The binder covers a surface of a bacterial OmpA-like domain-containing protein made of an exposed strand edge, the helix beside it and nearby loops. Every structure and binding outcome here is computed, not measured.

Target sequence: MLDILMADAGYMMSNQDFRVLLEGHCDERGTVDYNLALGERRAQTVLDYLVNYGISSSRLETVSYGKERPFVSGTDDWAYSQNRRVHIRILPE

Starting binder: HLSQAEKLERLKVLARKIMAAILAIHQAQQAAGTNDIAVVSLEFNVRDEKGRPRIVTKEVPLDDDLNEETAQRHLADLLRKLEEAMQ

A model of the two together, with the target as the first chain:
Amino acid sequence: MLDILMADAGYMMSNQDFRVLLEGHCDERGTVDYNLALGERRAQTVLDYLVNYGISSSRLETVSYGKERPFVSGTDDWAYSQNRRVHIRILPE
Amino acid sequence: HLSQAEKLERLKVLARKIMAAILAIHQAQQAAGTNDIAVVSLEFNVRDEKGRPRIVTKEVPLDDDLNEETAQRHLADLLRKLEEAMQ
């Protein structure tokens, strides 16, 4: 009987749980490819810590916006620091 | 299916884990002398008792003011906002 593992797989993948999107942002300095990789690295760092604290990786997704979606507009040091950011979006189901 | 109270408890557990992770990242960056992640912001998309969408946000700068005590204050503020939003 293949019974238990198949039922438990459906049960363990509950569709009532939240999902978490980790959005990496960058300032406008550098190339598009460099910033995509940097944003992805930032989001991945947060993902790794969340997994370490017991959040299932199946509930986590990273995305990098590179410099396409700056959190703050501007080219001064303050704006650059604000865009060194990971935005964590918790979504229903 | 989960009740509103069960959903809130799961979100509170998640919020505690997220805040612990933010503090751990900050401590690691301080030890390495870096500030690669300068801000972590949170956006909780939830629904109240009548099913209306509500958004709860929290900004956590990874600056010299962030430590275990201030992280707990950020967390307490976030938990209170979540409780209010889901009523």
């Amino acid at each position: 009987m293949l019974d238990i593992l198949m039922a438990d797989a459906g049960y363990m993948m509950s569709n009532q749980d939240f999902r978490v999107l980790l959005e990496g942002h960058c300032d406008e300095r550098g190339t598009v490819d460099y910033n995509l990789a940097l944003g992805e690295r930032r989001a991945q760092t947060v993902l790794d810590y969340l997994v370490n604290y017991g959040i299932s990786s199946s509930r986590l997704e990273t995305v990098s916006y590179g410099k396409e979606r700056p959190f703050v507009s501007g080219t001064d040091d303050w704006a650059y620091s604000q865009n060194r950011r990971v935005h964590i979006r918790i979504l229903p189901e | 299916h989960l009740s509103q109270a069960e959903k809130l408890e799961r979100l509170k557990v998640l919020a505690r884990k997220i805040m612990a992770a933010i503090l751990a990242i900050h401590q690691a960056q301080q030890a390495a002398g870096t500030n690669d992640i300068a801000v972590v912001s949170l956006e909780f998309n939830v629904r109240d008792e009548k099913g209306r969408p509500r958004i709860v946000t929290k900004e956590v700068p990874l600056d010299d003011d962030l430590n275990e005590e201030t992280a707990q204050r950020h967390l307490a503020d976030l938990l209170r906002k979540l409780e209010e939003a889901m009523q």

The binder's first strand pairs with the target's backbone from R84 to I90, while its first helix lies over target Y49, L50, Y53 and I55. All edits are to the binder, and each variant is compared with the incumbent, the best design so far.

## A28V

Problem: Which direction does predicted binding move with A28V?

Solution: Nowhere; it stays about flat. This position in the first helix only grazes target Y49, as either alanine or valine. The extra methyl groups apparently find little to cover, and the starting design remains the incumbent.

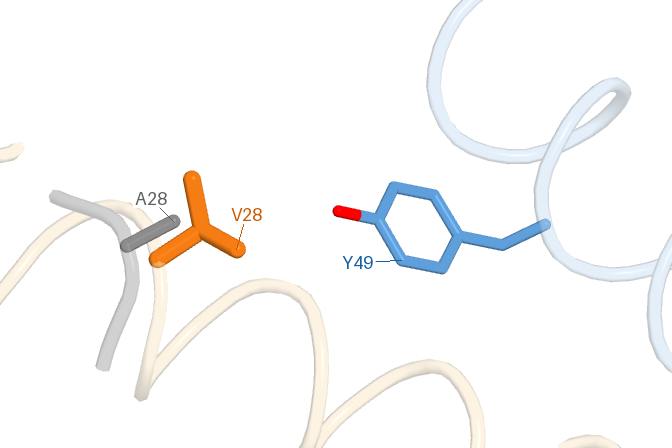
A28V beside target Y49, with the old side chain gray, the new one orange and target residues blue. These views use one predicted model apiece and draw its polar contacts as dashes; a bond that most other predictions lack is treated as absent in the text.

## K17Q and N45E

Problem: Is predicted binding preserved, improved or reduced following K17Q and N45E?

Solution: Preserved, so the incumbent stays. In the helix, glutamine keeps lysine's packing on target I55, loses that on Y53, and moves a hydrogen bond from the backbone of G54 to that of Y53. On the strand, glutamate keeps the backbone pairing with target I90 and trades asparagine's additional bond there for a salt bridge with R89. Gains and losses may cancel.

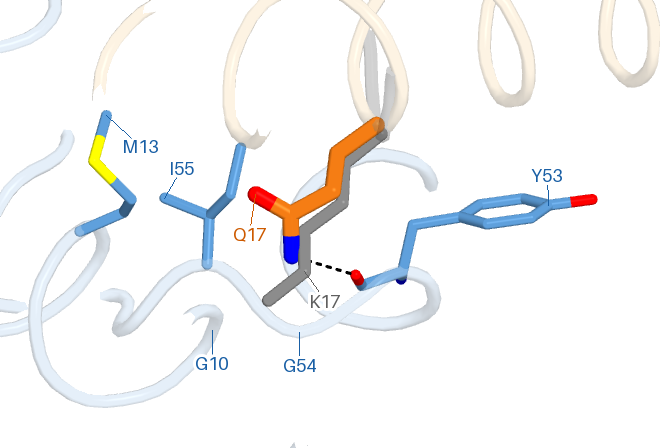
K17Q with target Y53, G54 and I55.

## N45H

Problem: Does N45H carry any predicted binding penalty?

Solution: None, and no bonus either. Histidine gives up asparagine's side-chain bond to target I90 and rests on L91 instead of P92. The backbone pairing survives, which suggests it matters more than the side chain. The edit is not kept.

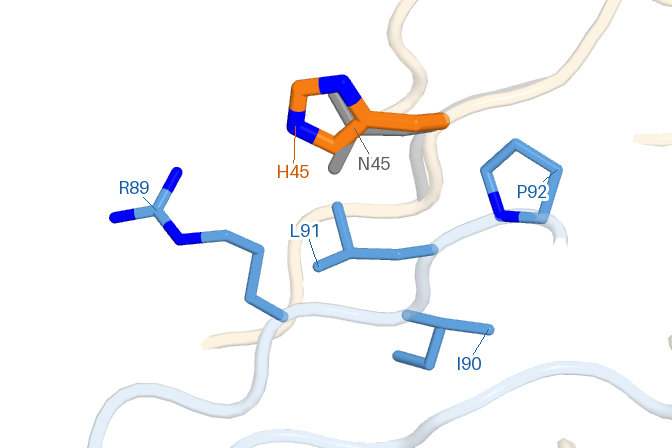
N45H with target R89, I90, L91 and P92.

## I18T and A21L

Problem: Following I18T and A21L, how does the variant compare with the incumbent?

Solution: It is predicted to bind worse, and is dropped. Binder I18 packs from the helix against target L50 and I88, whereas the smaller, polar threonine only brushes I88. Leucine at 21 keeps alanine's contact with target Y49 and reaches L50. Poorer coverage of this nonpolar patch is a plausible cause, though the leucine could also contribute.

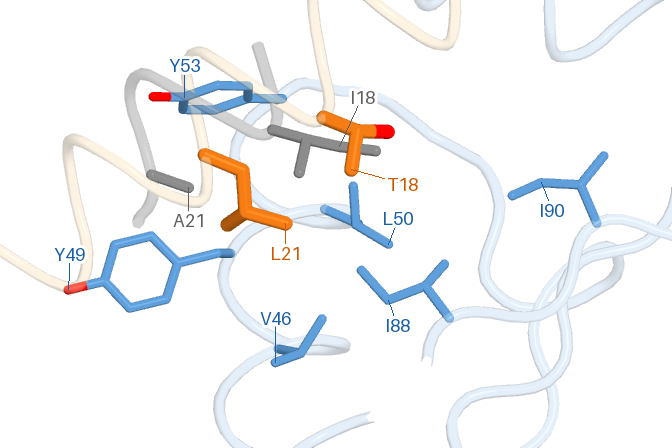
I18T and A21L with target Y49, L50, Y53 and I88.

## I25L

Problem: Is the interaction likely to be reinforced by I25L?

Solution: No, it is predicted to stay much as it is. Isoleucine in this helix position touches target V46 and Y49; leucine holds only Y49, while binder A21 picks up L50. Either nonpolar shape seems acceptable, and the incumbent stands.

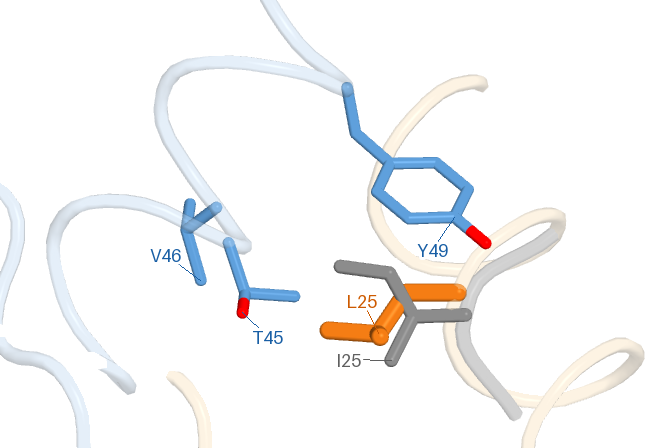
I25L with target T45, V46 and Y49.

## S41E and E59D

Problem: Which way does predicted binding move with S41E and E59D?

Solution: Downward, and neither edit is kept. Binder S41, in the paired strand, hydrogen-bonds to target R85 and H87. Glutamate replaces those bonds with a salt bridge to R85 and packing on H87. On the second strand, aspartate at 59 retains the existing bridge to R85. Crowding like charges around one arginine may be a poor exchange for serine's compact bonds.

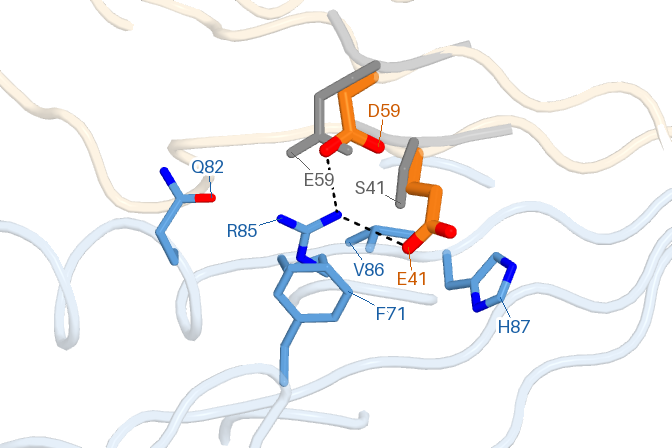
S41E and E59D with target R85, V86 and H87.

## L11I

Problem: Does L11I preserve, improve or reduce predicted binding?

Solution: It preserves it. Leucine, early in the helix, skims target F18 and I90, and isoleucine settles more firmly against F18. That small change in nonpolar fit is not enough to replace the incumbent.

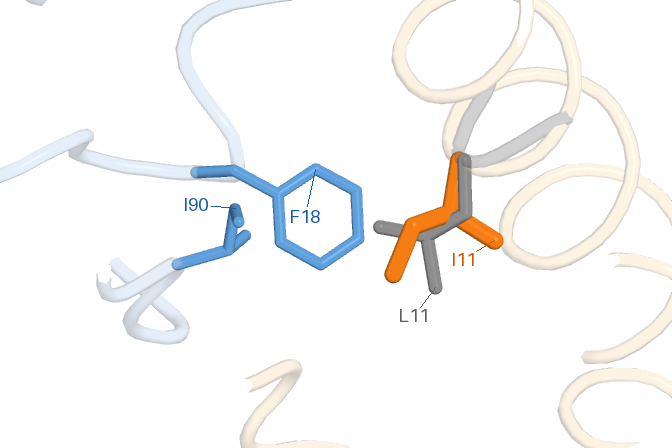
L11I with target F18 and I90.

## A38S

Problem: Is any binding penalty expected from A38S?

Solution: None, nor any bonus. This loop residue keeps its backbone bond to target R84, and serine adds a hydrogen bond to that residue and a contact with S81. However, binder N35 loses its side-chain bond to R84, so one partner may simply replace another. Alanine stays.

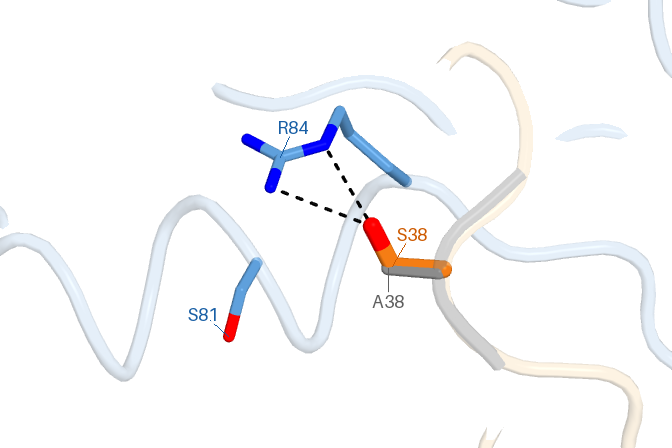
A38S with target S81 and R84.

## N35Q and E43V

Problem: With N35Q and E43V, how does binding compare with the incumbent's?

Solution: It is predicted to be weaker, so both edits are dropped. Glutamine in the loop reproduces asparagine's bonds to target R84. Valine on the strand keeps the backbone pairing but cannot make glutamate's hydrogen bond to target H87 or salt bridge to R89. Binder S41 also loses its bonds to R85 and H87. The damaged polar network points toward E43V, although that edit is not tested alone.

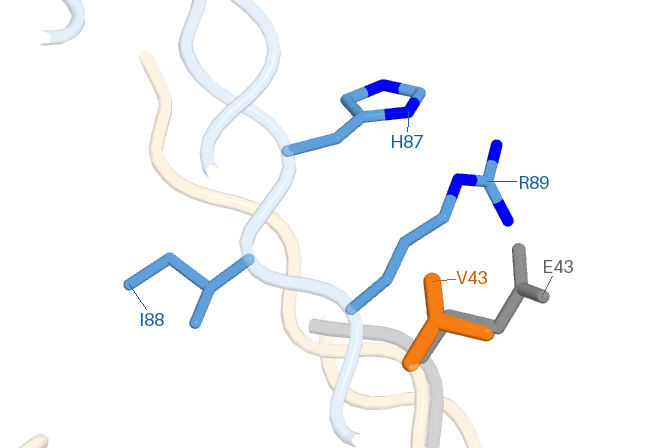
E43V with target H87, I88 and R89.

## D36E

Problem: Is D36E likely to strengthen the interaction?

Solution: No, the prediction is essentially unchanged. Both acids form a salt bridge from the loop to target R41 and a backbone bond to R42. The loop seems to accommodate either length, and the incumbent keeps aspartate.

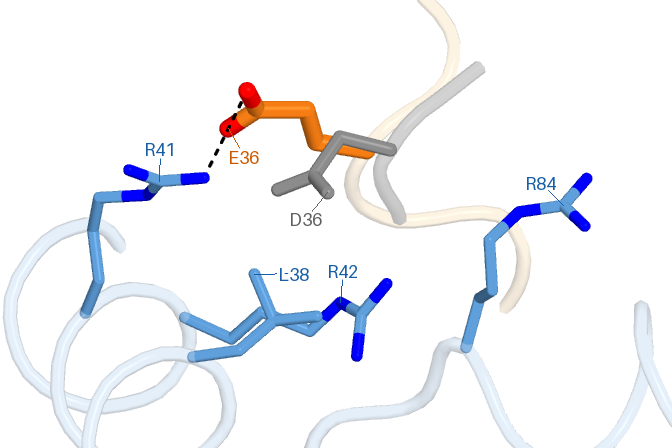
D36E with target R41 and R42.

## H1G and A32G

Problem: In which direction do H1G and A32G move predicted binding?

Solution: Upward, and this variant becomes the incumbent. The terminal histidine only grazes target Q16, and glycine makes no lasting contact. Position 32, in the first helix, has no steady hold on the target before or after. The contacts do not explain the gain. Glycine may let the backbone relax, but neither edit can be credited separately.

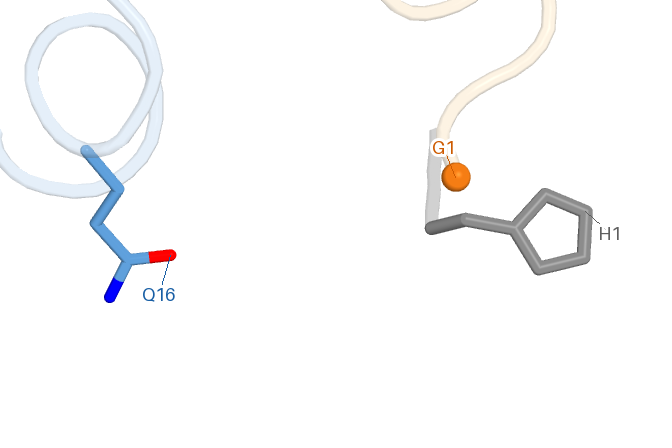
H1G with target Q16.

## I18V and V39A

Problem: Is predicted binding preserved, improved or reduced after I18V and V39A?

Solution: Reduced, so the incumbent stays. Valine at 18 still meets target L50 but no longer packs on I88. Alanine at 39 keeps the strand's backbone bonds and its contact with target R85, but loses Q82. Both edits remove carbon from the interface, probably loosening the fit. Both variants that shrink I18 fare worse, though each carries a second edit.

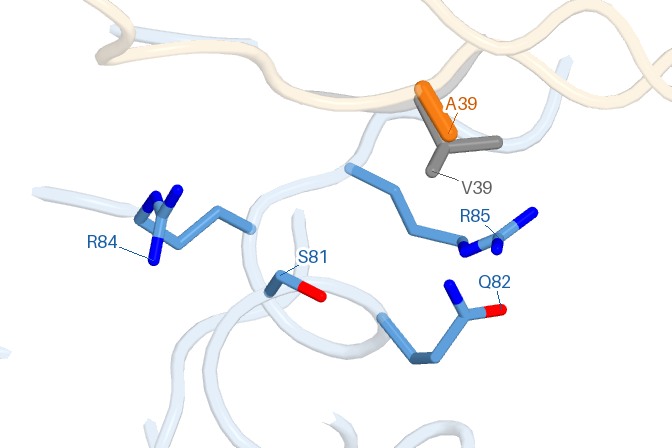
V39A with target Q82, R84 and R85.

## V13W and A38S

Problem: Do V13W and A38S bring a predicted binding penalty?

Solution: No, and no bonus either. Tryptophan reaches from the helix to target I55, where valine makes no steady contact, and serine again hydrogen-bonds to R84. Meanwhile, binder K17 loses its bond to target G54, and binder A21 its packing on Y49. These changes may offset each other, and neither edit is carried forward.

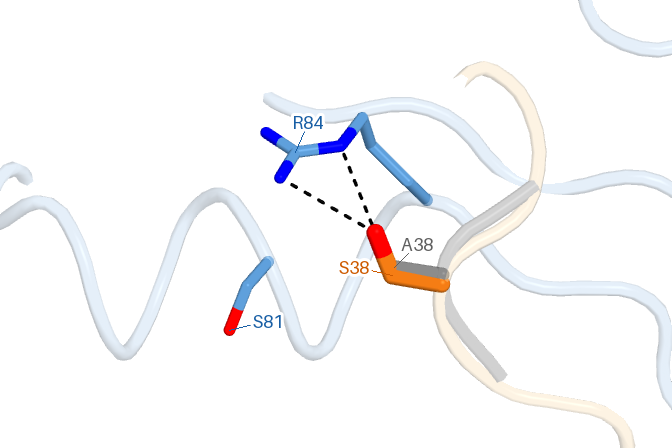
A38S with target S81 and R84.

## N45H with G1 and G32

Problem: Following N45H, how does the variant compare with the glycine-bearing incumbent?

Solution: It is predicted to bind comparably. Both side chains now rest on target L91, and histidine again keeps the backbone pairing with I90 while losing the extra bond. Asparagine stays, though its side chain appears replaceable.

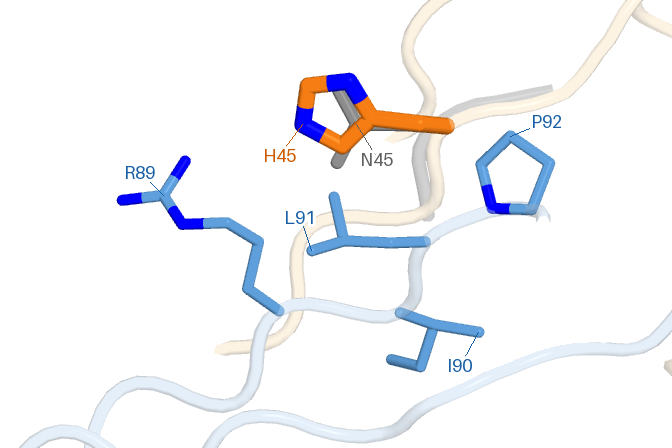
N45H with target I90, L91 and P92.

## E59V

Problem: Is the interaction likely to be reinforced by E59V?

Solution: Yes, it is predicted to strengthen, and the variant becomes the incumbent. Valine gives up glutamate's salt bridge and only brushes target R85. Binder S41 now packs against that arginine, and binder N35 regains its side-chain bond to target R84. An exposed salt bridge may barely repay the cost of shedding water, while valine suits a strand and may let R85 settle against S41.

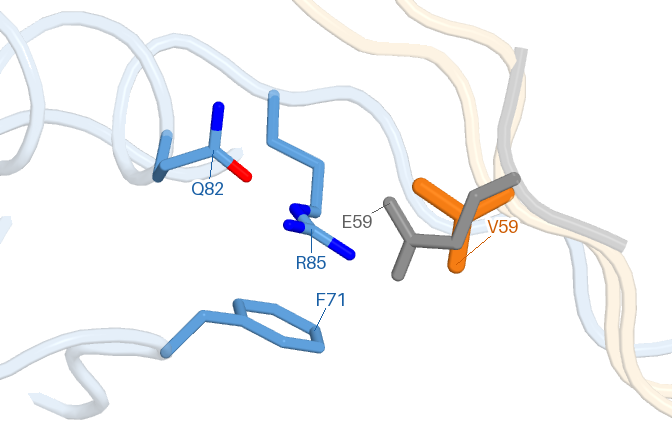
E59V with target F71, Q82 and R85.

## A20R

Problem: Which direction does predicted binding take with A20R?

Solution: Neither; it stays about level. Arginine packs from the helix on target Y53, as alanine does, and its charge finds no partner on the target. Binder I18 and A21 slip off target L50 and Y49, while binder I25 gains T45. The edit is not kept.

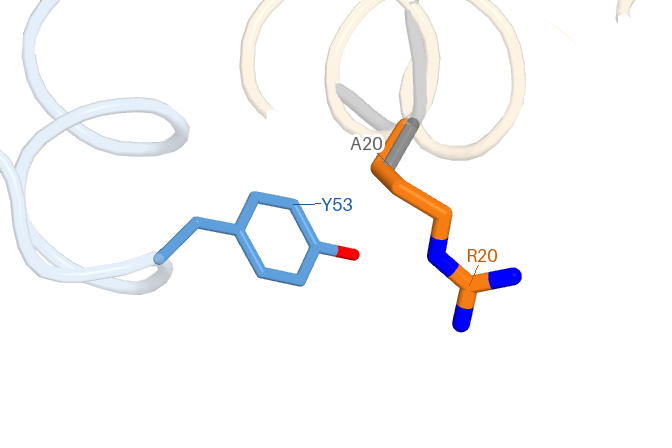
A20R with target Y53.

## What this target wants

The best design carries H1G, A32G and E59V. It is predicted to bind far better than the starting design, with a confidently modelled interface.

Final binder: GLSQAEKLERLKVLARKIMAAILAIHQAQQAGGTNDIAVVSLEFNVRDEKGRPRIVTKVVPLDDDLNEETAQRHLADLLRKLEEAMQ

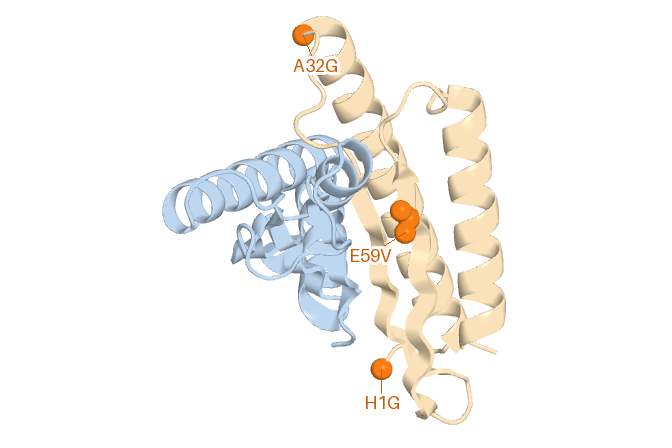
The final complex, with the target pale blue, the binder pale orange and side chains that differ from the start as orange spheres.

The predictions favor a binder whose residues 38 to 45 pair with the target's backbone from R84 to I90. Along that strand, they favor valine at 39 against target Q82 and R85, a small hydrogen-bonding serine at 41 for R85 and H87, and glutamate at 43 for H87 and R89. The preceding loop holds target R42 and R84, with either acid tolerated at binder position 36.

In the helix, the models favor nonpolar side chains facing the target, notably a full-sized isoleucine at 18 spanning target L50 and I88. Binder L14, A21, A24 and I25 cover the surrounding patch. Extra bulk at 13, 20 or 28 brings no evident gain, and position 45 accepts several side chains. Away from this core, the predictions favor glycines at 1 and 32, taken together, and valine over glutamate at 59.

The changes to avoid, each inferred from paired edits, are shrinking binder I18 or V39, removing the charge at 43, and crowding acids around target R85. An added salt bridge does not by itself promise better predicted binding.